# Fitting a Minibinder to 2-Isopropylmalate Synthase

This site on 2-isopropylmalate synthase from Enterobacterales posed a problem of mixed chemistry. Nonpolar side chains on strands and helices lay beside polar, charged loops, so a binder had to cover the former without stranding groups that needed water or a hydrogen-bond partner. All structures and binding effects described here were predicted by computation, and none was measured in a laboratory.

Target sequence: MITIWRRWPSSGKQQEEPEHFRLDYFSVQSGSNDIATAAVKLACGEEVKAEAANGNGPVDAVYQAINRITDYNVELVKYSLTAKGHGKDALGQVDIVANYNGRRFHGVGLATDIVESSAKAMVHVLNNIWRAAEVEKELQRKAQHNENNKETV

Starting binder, 66 residues: DNEREYRRALSELAAAMAFGNPRKFRRAARRAVRRFSREELEEMHAFLSKIGNPHLLRTFREIIDQ

Modelled complex:
Amino acid sequence: MITIWRRWPSSGKQQEEPEHFRLDYFSVQSGSNDIATAAVKLACGEEVKAEAANGNGPVDAVYQAINRITDYNVELVKYSLTAKGHGKDALGQVDIVANYNGRRFHGVGLATDIVESSAKAMVHVLNNIWRAAEVEKELQRKAQHNENNKETV
Amino acid sequence: DNEREYRRALSELAAAMAFGNPRKFRRAARRAVRRFSREELEEMHAFLSKIGNPHLLRTFREIIDQ
């Protein structure tokens, strides 16, 4: 049932928060050796962008493709997996910590397919980065419009 | 406890497989063989098969079947 992860790409934690990045499509292929390839499509606001990449493993390849789409070049600091259930039917929860511009961002993804949960976790990180950048832009805009808002008391 | 150790071991194996680190993978697999029952190792194998790294999955099979 390959269609399950395509149905709910944003089934992560919060549906009430705005999402700038959405996972539209991914695929991975393992070769005859240790090289994996991935293709990824992300909705980035109203645009859809696609990239492909190689990696040393399937999740590495997906993350490399995502980094090519966004140019964020997010550095993975921690990756952990929690199996919920048994065997092939277990859900895999992936928790990651990534570094971007000296700051750390957490992401979580949940799916039966581990590559899917890993991709969802990274997209969650990307949305957290985007939200942080939007907050910073708003603070800068307010500072420019508050010409006489001197920091008193 | 044994469930916490199982989850930690599986996470180490999965991460090494997901990012293609054979040295870390083999080390974690050898530790898992010493700690867990055949039934638990077969469950790990089934879970790891979902990551799509056939070379390291074969390595895991070889290690647990020794």
């Amino acid at each position: 049932m390959i269609t399950i992860w395509r149905r709910w790409p944003s089934s992560g934690k919060q549906q009430e928060e705005p999402e700038h990045f959405r996972l539209d499509y991914f695929s991975v292929q393992s070769g005859s050796n240790d090289i994996a390839t991935a293709a990824v499509k992300l909705a980035c606001g109203e645009e859809v962008k696609a990239e492909a990449a190689n990696g040393n493993g399937p999740v590495d390849a997906v993350y490399q493709a995502i980094n090519r789409i966004t140019d964020y070049n997010v550095e993975l600091v921690k990756y952990s997996l929690t199996a919920k259930g048994h065997g092939k039917d277990a859900l895999g929860q992936v928790d990651i910590v990534a570094n971007y511009n000296g700051r750390r961002f957490h992401g979580v993804g949940l799916a039966t397919d581990i590559v899917e949960s890993s991709a969802k976790a990274m997209v969650h990180v990307l949305n957290n980065i985007w939200r942080a950048a939007e907050v910073e832009k708003e603070l800068q805009r307010k500072a420019q419009h508050n010409e006489n808002n001197k920091e008193t008391v | 406890d044994n469930e916490r150790e199982y989850r930690r071991a599986l996470s180490e194996l999965a991460a090494a497989m997901a990012f293609g680190n054979p040295r870390k993978f083999r080390r974690a697999a050898r530790r898992a063989v010493r700690r867990f029952s055949r039934e638990e190792l077969e469950e790990m194998h089934a879970f790891l098969s979902k990551i799509g790294n056939p070379h390291l999955l074969r390595t895991f099979r070889e290690i647990i079947d020794q």

In the starting model, binder helix 1 lay against target V59, Y79 and L81. Helix 3 met target I114 and the loop around K88, while helix 4 reached target S30 to N33. Each mutant was made from, and compared with, the working design, meaning the best so far. All changes were to the binder.

## 1. F19→Y

F19→Y, in helix 1, was expected to reduce affinity. The phenylalanine had nestled among target V59, D60, Y63, L76 and Y79, but tyrosine kept only L76 and Y79. The added hydroxyl probably fitted poorly in this largely nonpolar pocket.

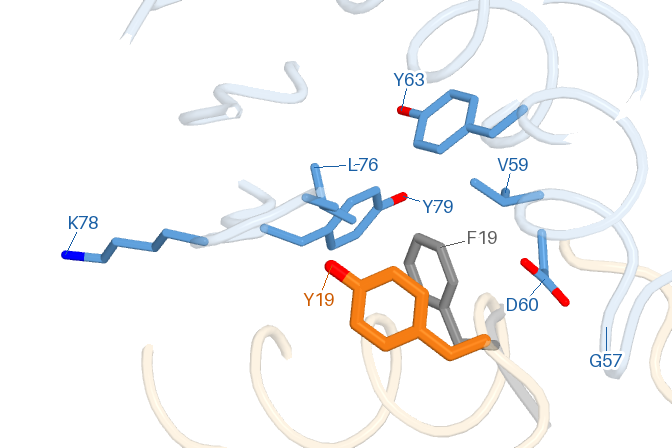
F19→Y near target V59, Y63, L76 and Y79, with the old side chain gray, the new one orange and target residues blue. Dashes in these pictures mark polar contacts in a single prediction; the discussion ignores those that don't recur across predictions.

## 2. A18→M and F47→L

With A18→M and F47→L, the mutant ranked far lower and could not be placed reliably on the target. In helix 1, A18 had made backbone hydrogen bonds with target V59 and D60, a close approach that methionine may have obstructed. In helix 3, F47 had covered target L81, A83, A90 and I114. Either change could have been responsible.

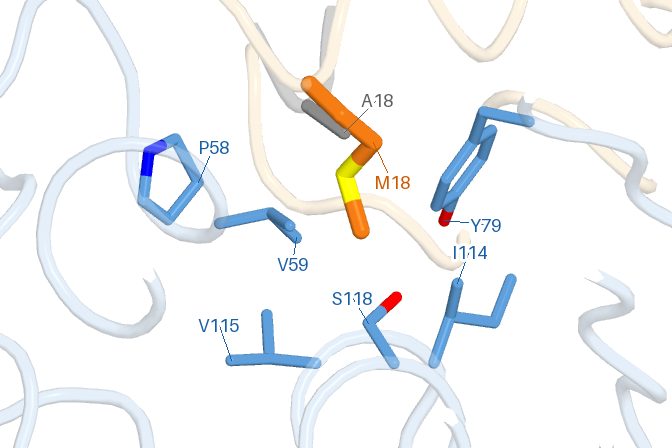
A18→M beside target P58, V59, Y79 and I114.

## 3. M17→E and I51→R

The pair M17→E and I51→R was expected to reduce affinity sharply. Position 17 only grazed the target in either form. Arginine at 51 formed a salt bridge with target D113 and reached M1 and T3, but gave up the isoleucine's contact with I114. The ion pair may have been poor compensation for that nonpolar packing.

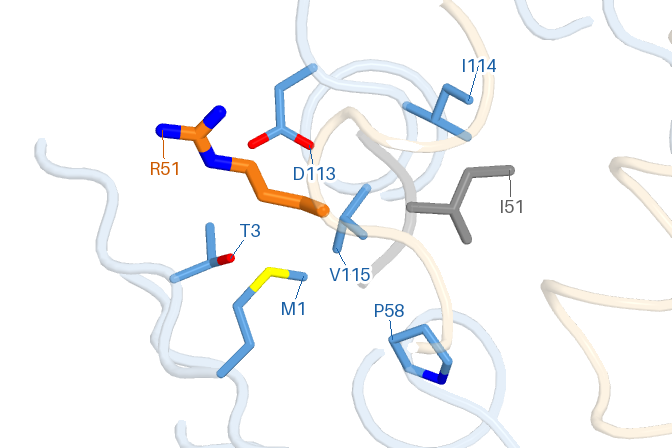
I51→R among target M1, T3, D113 and I114.

## 4. K50→I and H55→Y

Combining K50→I with H55→Y gave a much lower rank and no dependable binding arrangement. K50, in helix 3, had hydrogen-bonded to the backbone of target K88, A90 and T112, which an isoleucine side chain cannot do. H55, in helix 4, had bonded to the backbone of target S32 and N33, so separate polar anchors were altered at once.

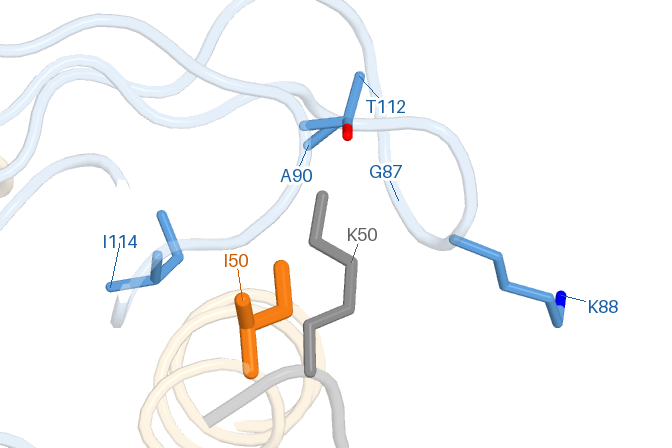
K50→I with target K88, A90, T112 and I114.

## 5. A14→R and K50→Y

A large reduction in affinity was predicted for A14→R with K50→Y, and the position of the binder was left uncertain. Arginine may have crowded target L81, against which the small A14 had rested. Tyrosine, rigid and uncharged, was also an unlikely substitute for lysine among backbone carbonyls.

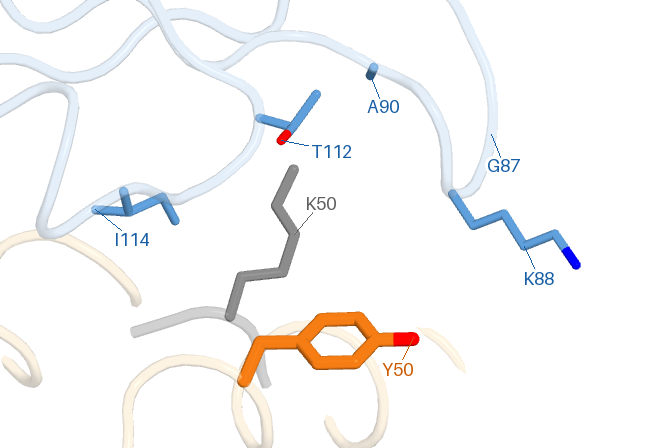
K50→Y near target G87, K88, A90 and T112.

## 6. A15→G and F19→V

The mutant carrying A15→G and F19→V ranked lower. It adopted a different pose, in which V19 met target V77 and K78 instead of the phenylalanine's pocket, and G15 scarcely reached Y79. Both changes removed nonpolar surface, and glycine may also have loosened the helix.

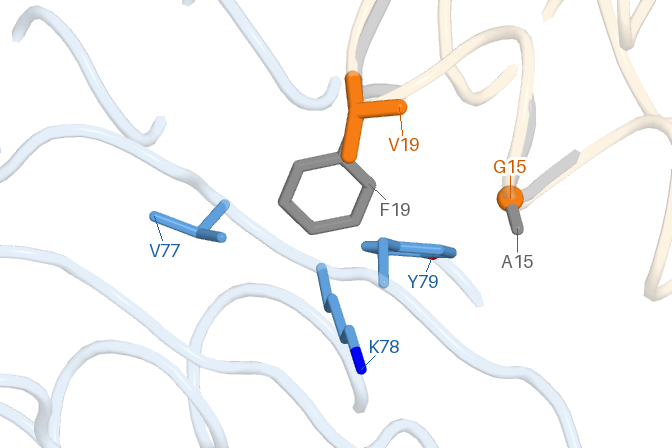
F19→V and A15→G by target V77, K78 and Y79, with the old binder laid onto the new pose.

## 7. F19→S

On its own, F19→S was expected to reduce affinity greatly. No trustworthy complex emerged once a small polar group replaced the ring. Together with the tyrosine and valine mutants, this suggested that the pocket by target Y63 and L76 suited both the size and the nonpolar character of phenylalanine.

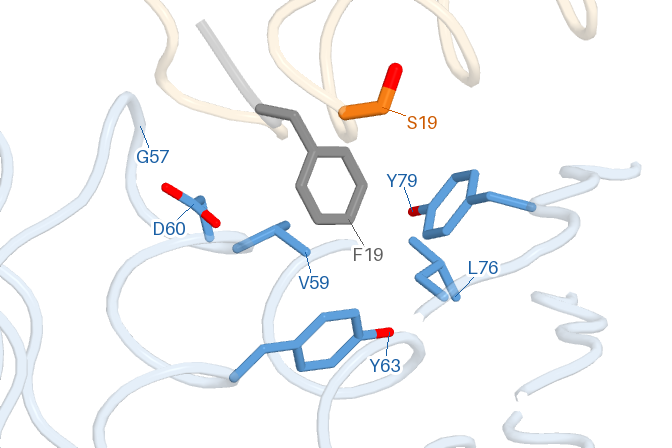
F19→S with target V59, D60, Y63, L76 and Y79.

## 8. A15→T and G52→R

Together, A15→T and G52→R were expected to enhance affinity greatly, and this mutant became the working design. Threonine retained the contact with target Y79. In the loop after helix 3, arginine traded the glycine's backbone bond to target S30 for a salt bridge with D113 and packing against V115. Binder K50 gained a backbone bond with target I114, and binder N53 met target P58. Unlike the arginine at 51, this one reached D113 without replacing I51, a plausible advantage.

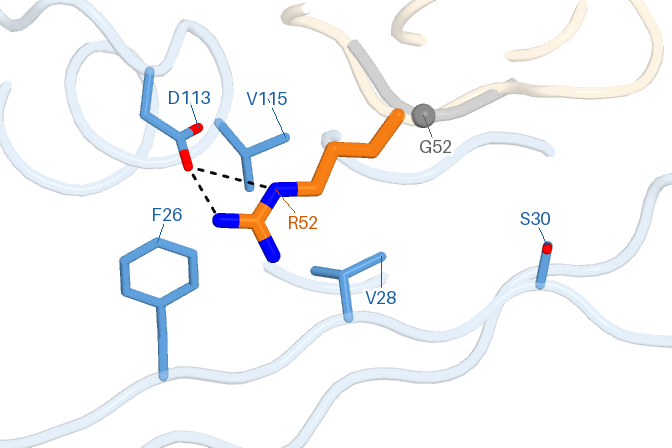
G52→R near target S30, D113 and V115.

## 9. A14→E and S49→N

Introducing A14→E and S49→N lowered the rank considerably. Glutamate touched target Y79 and bonded to the L81 backbone, but the binder shifted, and its A18 and F19 lost their hold on target V59. In helix 3, S49 had only brushed target K88, and asparagine found no lasting partner. The larger residue at 14 may have displaced helix 1.

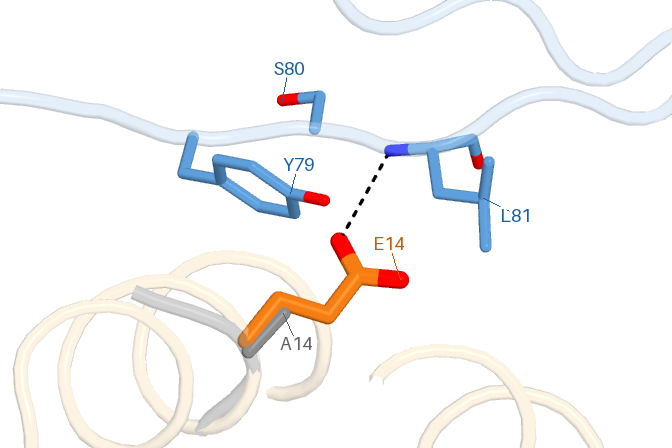
A14→E by target Y79, S80 and L81, with the old binder laid onto the new pose.

## 10. S11→A

S11→A left the expected affinity essentially unchanged and was not kept. In helix 1, a hydrogen bond to the target L81 backbone gave way to packing against the same residue, while binder E3 and Y6 reached target H86. The serine hydroxyl appeared dispensable.

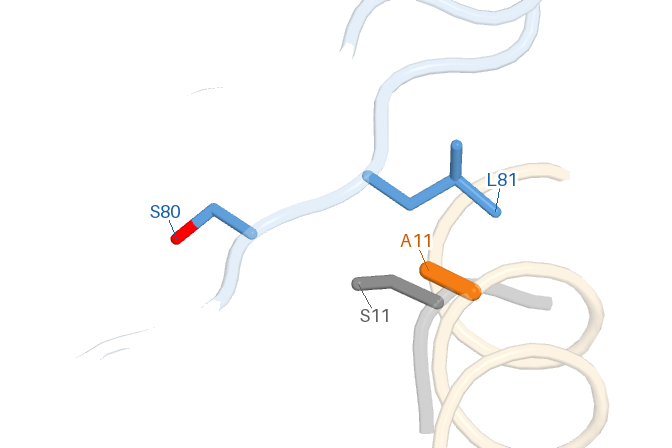
S11→A beside target S80 and L81.

## 11. E43→Y and K50→H

Affinity was expected to fall with E43→Y and K50→H. In helix 3, tyrosine lost the glutamate's hydrogen bond to target H86 and only skimmed the surrounding loop. Histidine kept backbone bonds with target K88 and I114 but lost those to A90 and T112, perhaps because it lacked the reach and charge of lysine.

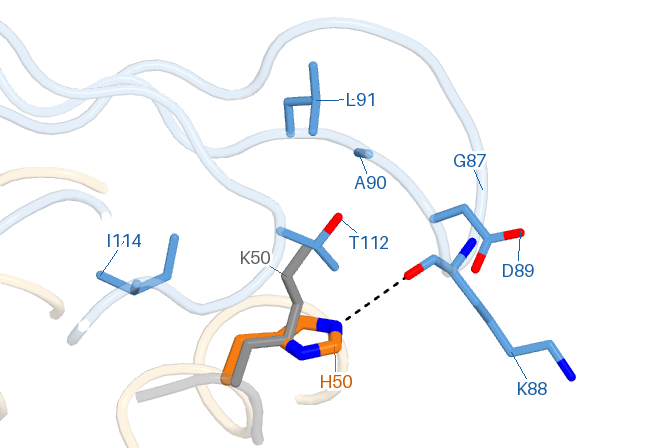
K50→H among target K88, A90, T112 and I114.

## 12. E43→Q

The E43→Q mutant ranked about level with the working design and was set aside. Glutamine lost the hydrogen bond to target H86, so that bond seemed to contribute little. This pointed to H50 as the likelier liability in the preceding mutant, although the bulk of Y43 could not be excluded.

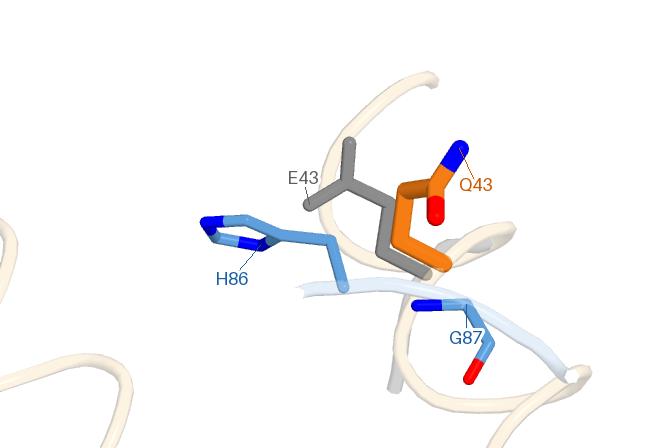
E43→Q next to target H86 and G87.

## 13. S49→E and R52→L

S49→E with R52→L ranked far lower. Glutamate made no stable contact. Leucine touched target I4 and restored the backbone bond to S30, but the D113 salt bridge and V115 packing disappeared, as did the contact of binder N53 with target P58. The result was consistent with an important role for R52, though it did not isolate one.

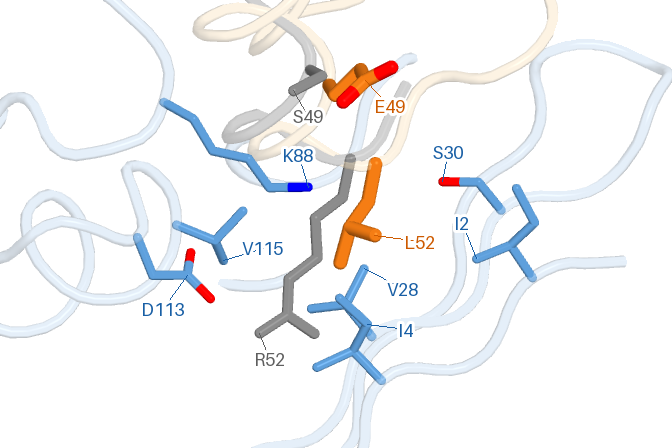
R52→L and S49→E with target I4, S30, K88, D113 and V115.

## 14. A46→P and S49→P

A46→P and S49→P, both in helix 3, were expected to reduce affinity. Their light contacts with target G87 and K88 faded, and binder K50 and H55 lost packing against target T112 and N33, respectively. Proline lacks the amide hydrogen that a helix uses, so distortion of these neighboring anchors was a plausible cause.

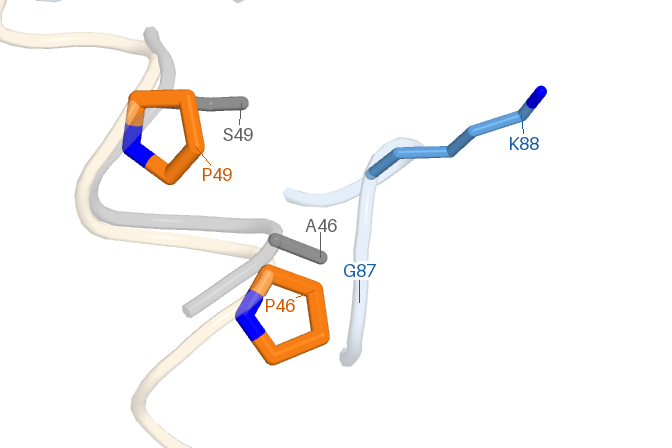
A46→P and S49→P beside target G87 and K88.

## 15. F47→W

F47→W was expected to enhance affinity and was carried forward. Tryptophan gave up target L81, kept A83, A90, G92 and I114, and added L91. Binder L10 now covered target L81, and binder R7 hydrogen-bonded to target T82. The broader ring and these helix 1 contacts apparently outweighed losses nearby, including the bond from binder K50 to target T112.

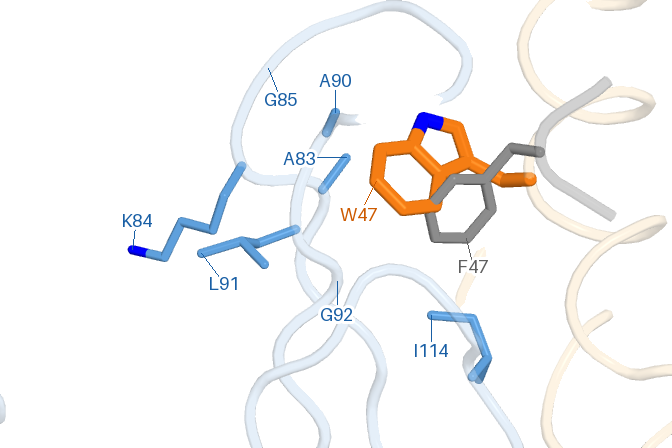
F47→W against target A83, A90, L91, G92 and I114.

## 16. W47→M and K50→R

The mutant with W47→M and K50→R ranked higher and became the working design. Methionine covered less of the target, touching only L81 and A83. Arginine held the backbone of target K88, A90 and I114 and exchanged a bond to G87 for one to T112, while binder H55 reached target D34. The guanidinium group, rich in hydrogen-bond donors, may have suited the loop carbonyls, but the gain belonged to the pair of changes.

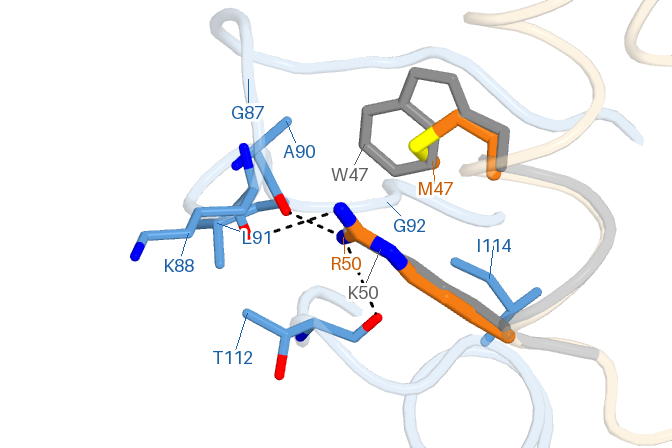
K50→R and W47→M among target K88, A90, T112 and I114.

## 17. T15→A

The reversion T15→A made no appreciable difference to the rank, and threonine was retained. Alanine still lay against target Y79 but lost the threonine's hydrogen bond to its backbone. Although tested in a later background, this suggested that G52→R had supplied most of the gain in mutant 8.

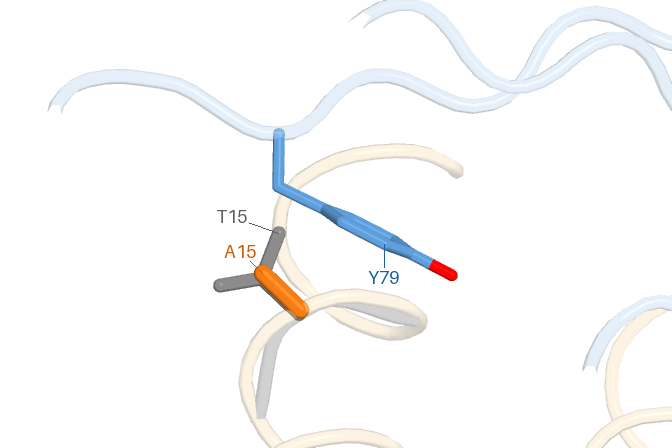
T15→A beside target Y79.

## What the predictions favored

Mutant 16 was the best design overall, differing from the start by A15→T, F47→M, K50→R and G52→R. It ranked far higher than the starting binder, and its interface was predicted with confidence.

Final binder: DNEREYRRALSELATAMAFGNPRKFRRAARRAVRRFSREELEEMHAMLSRIRNPHLLRTFREIIDQ

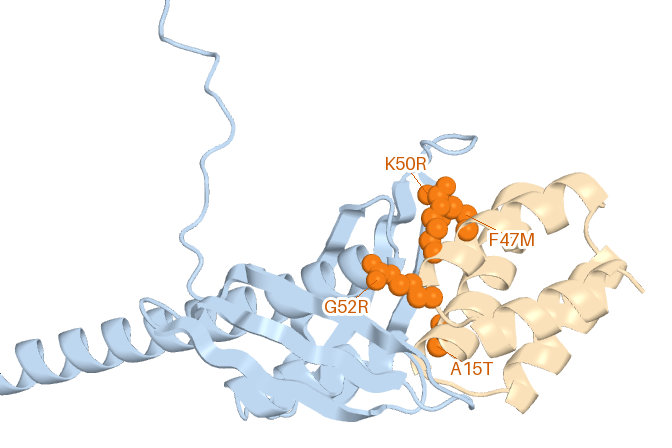
The whole final complex, with the target pale blue, the binder pale orange and side chains that differ from the start as orange spheres.

On helix 1, the predictions favored phenylalanine at 19 for the pocket of target V59, Y63, L76 and Y79, with alanine at 14 and 18 allowing a close approach. Positions 11 and 15 accepted either alanine or a small hydroxyl-bearing residue.

From helix 3 onward, they favored a sizeable nonpolar residue at 47, either tryptophan or methionine paired with R50. Position 50 suited a long cationic donor for the backbone of target K88, A90 and T112. The higher-ranking designs also kept isoleucine at 51 against target I114, arginine at 52 for target D113 and V115, and histidine at 55 by target N33.

The clearest thing to avoid was making residue 19 smaller or more polar. Bulk at 14 or 18, uncharged residues at 50, arginine at 51, leucine at 52 and prolines in helix 3 were also disfavored, although each was tested only alongside another change.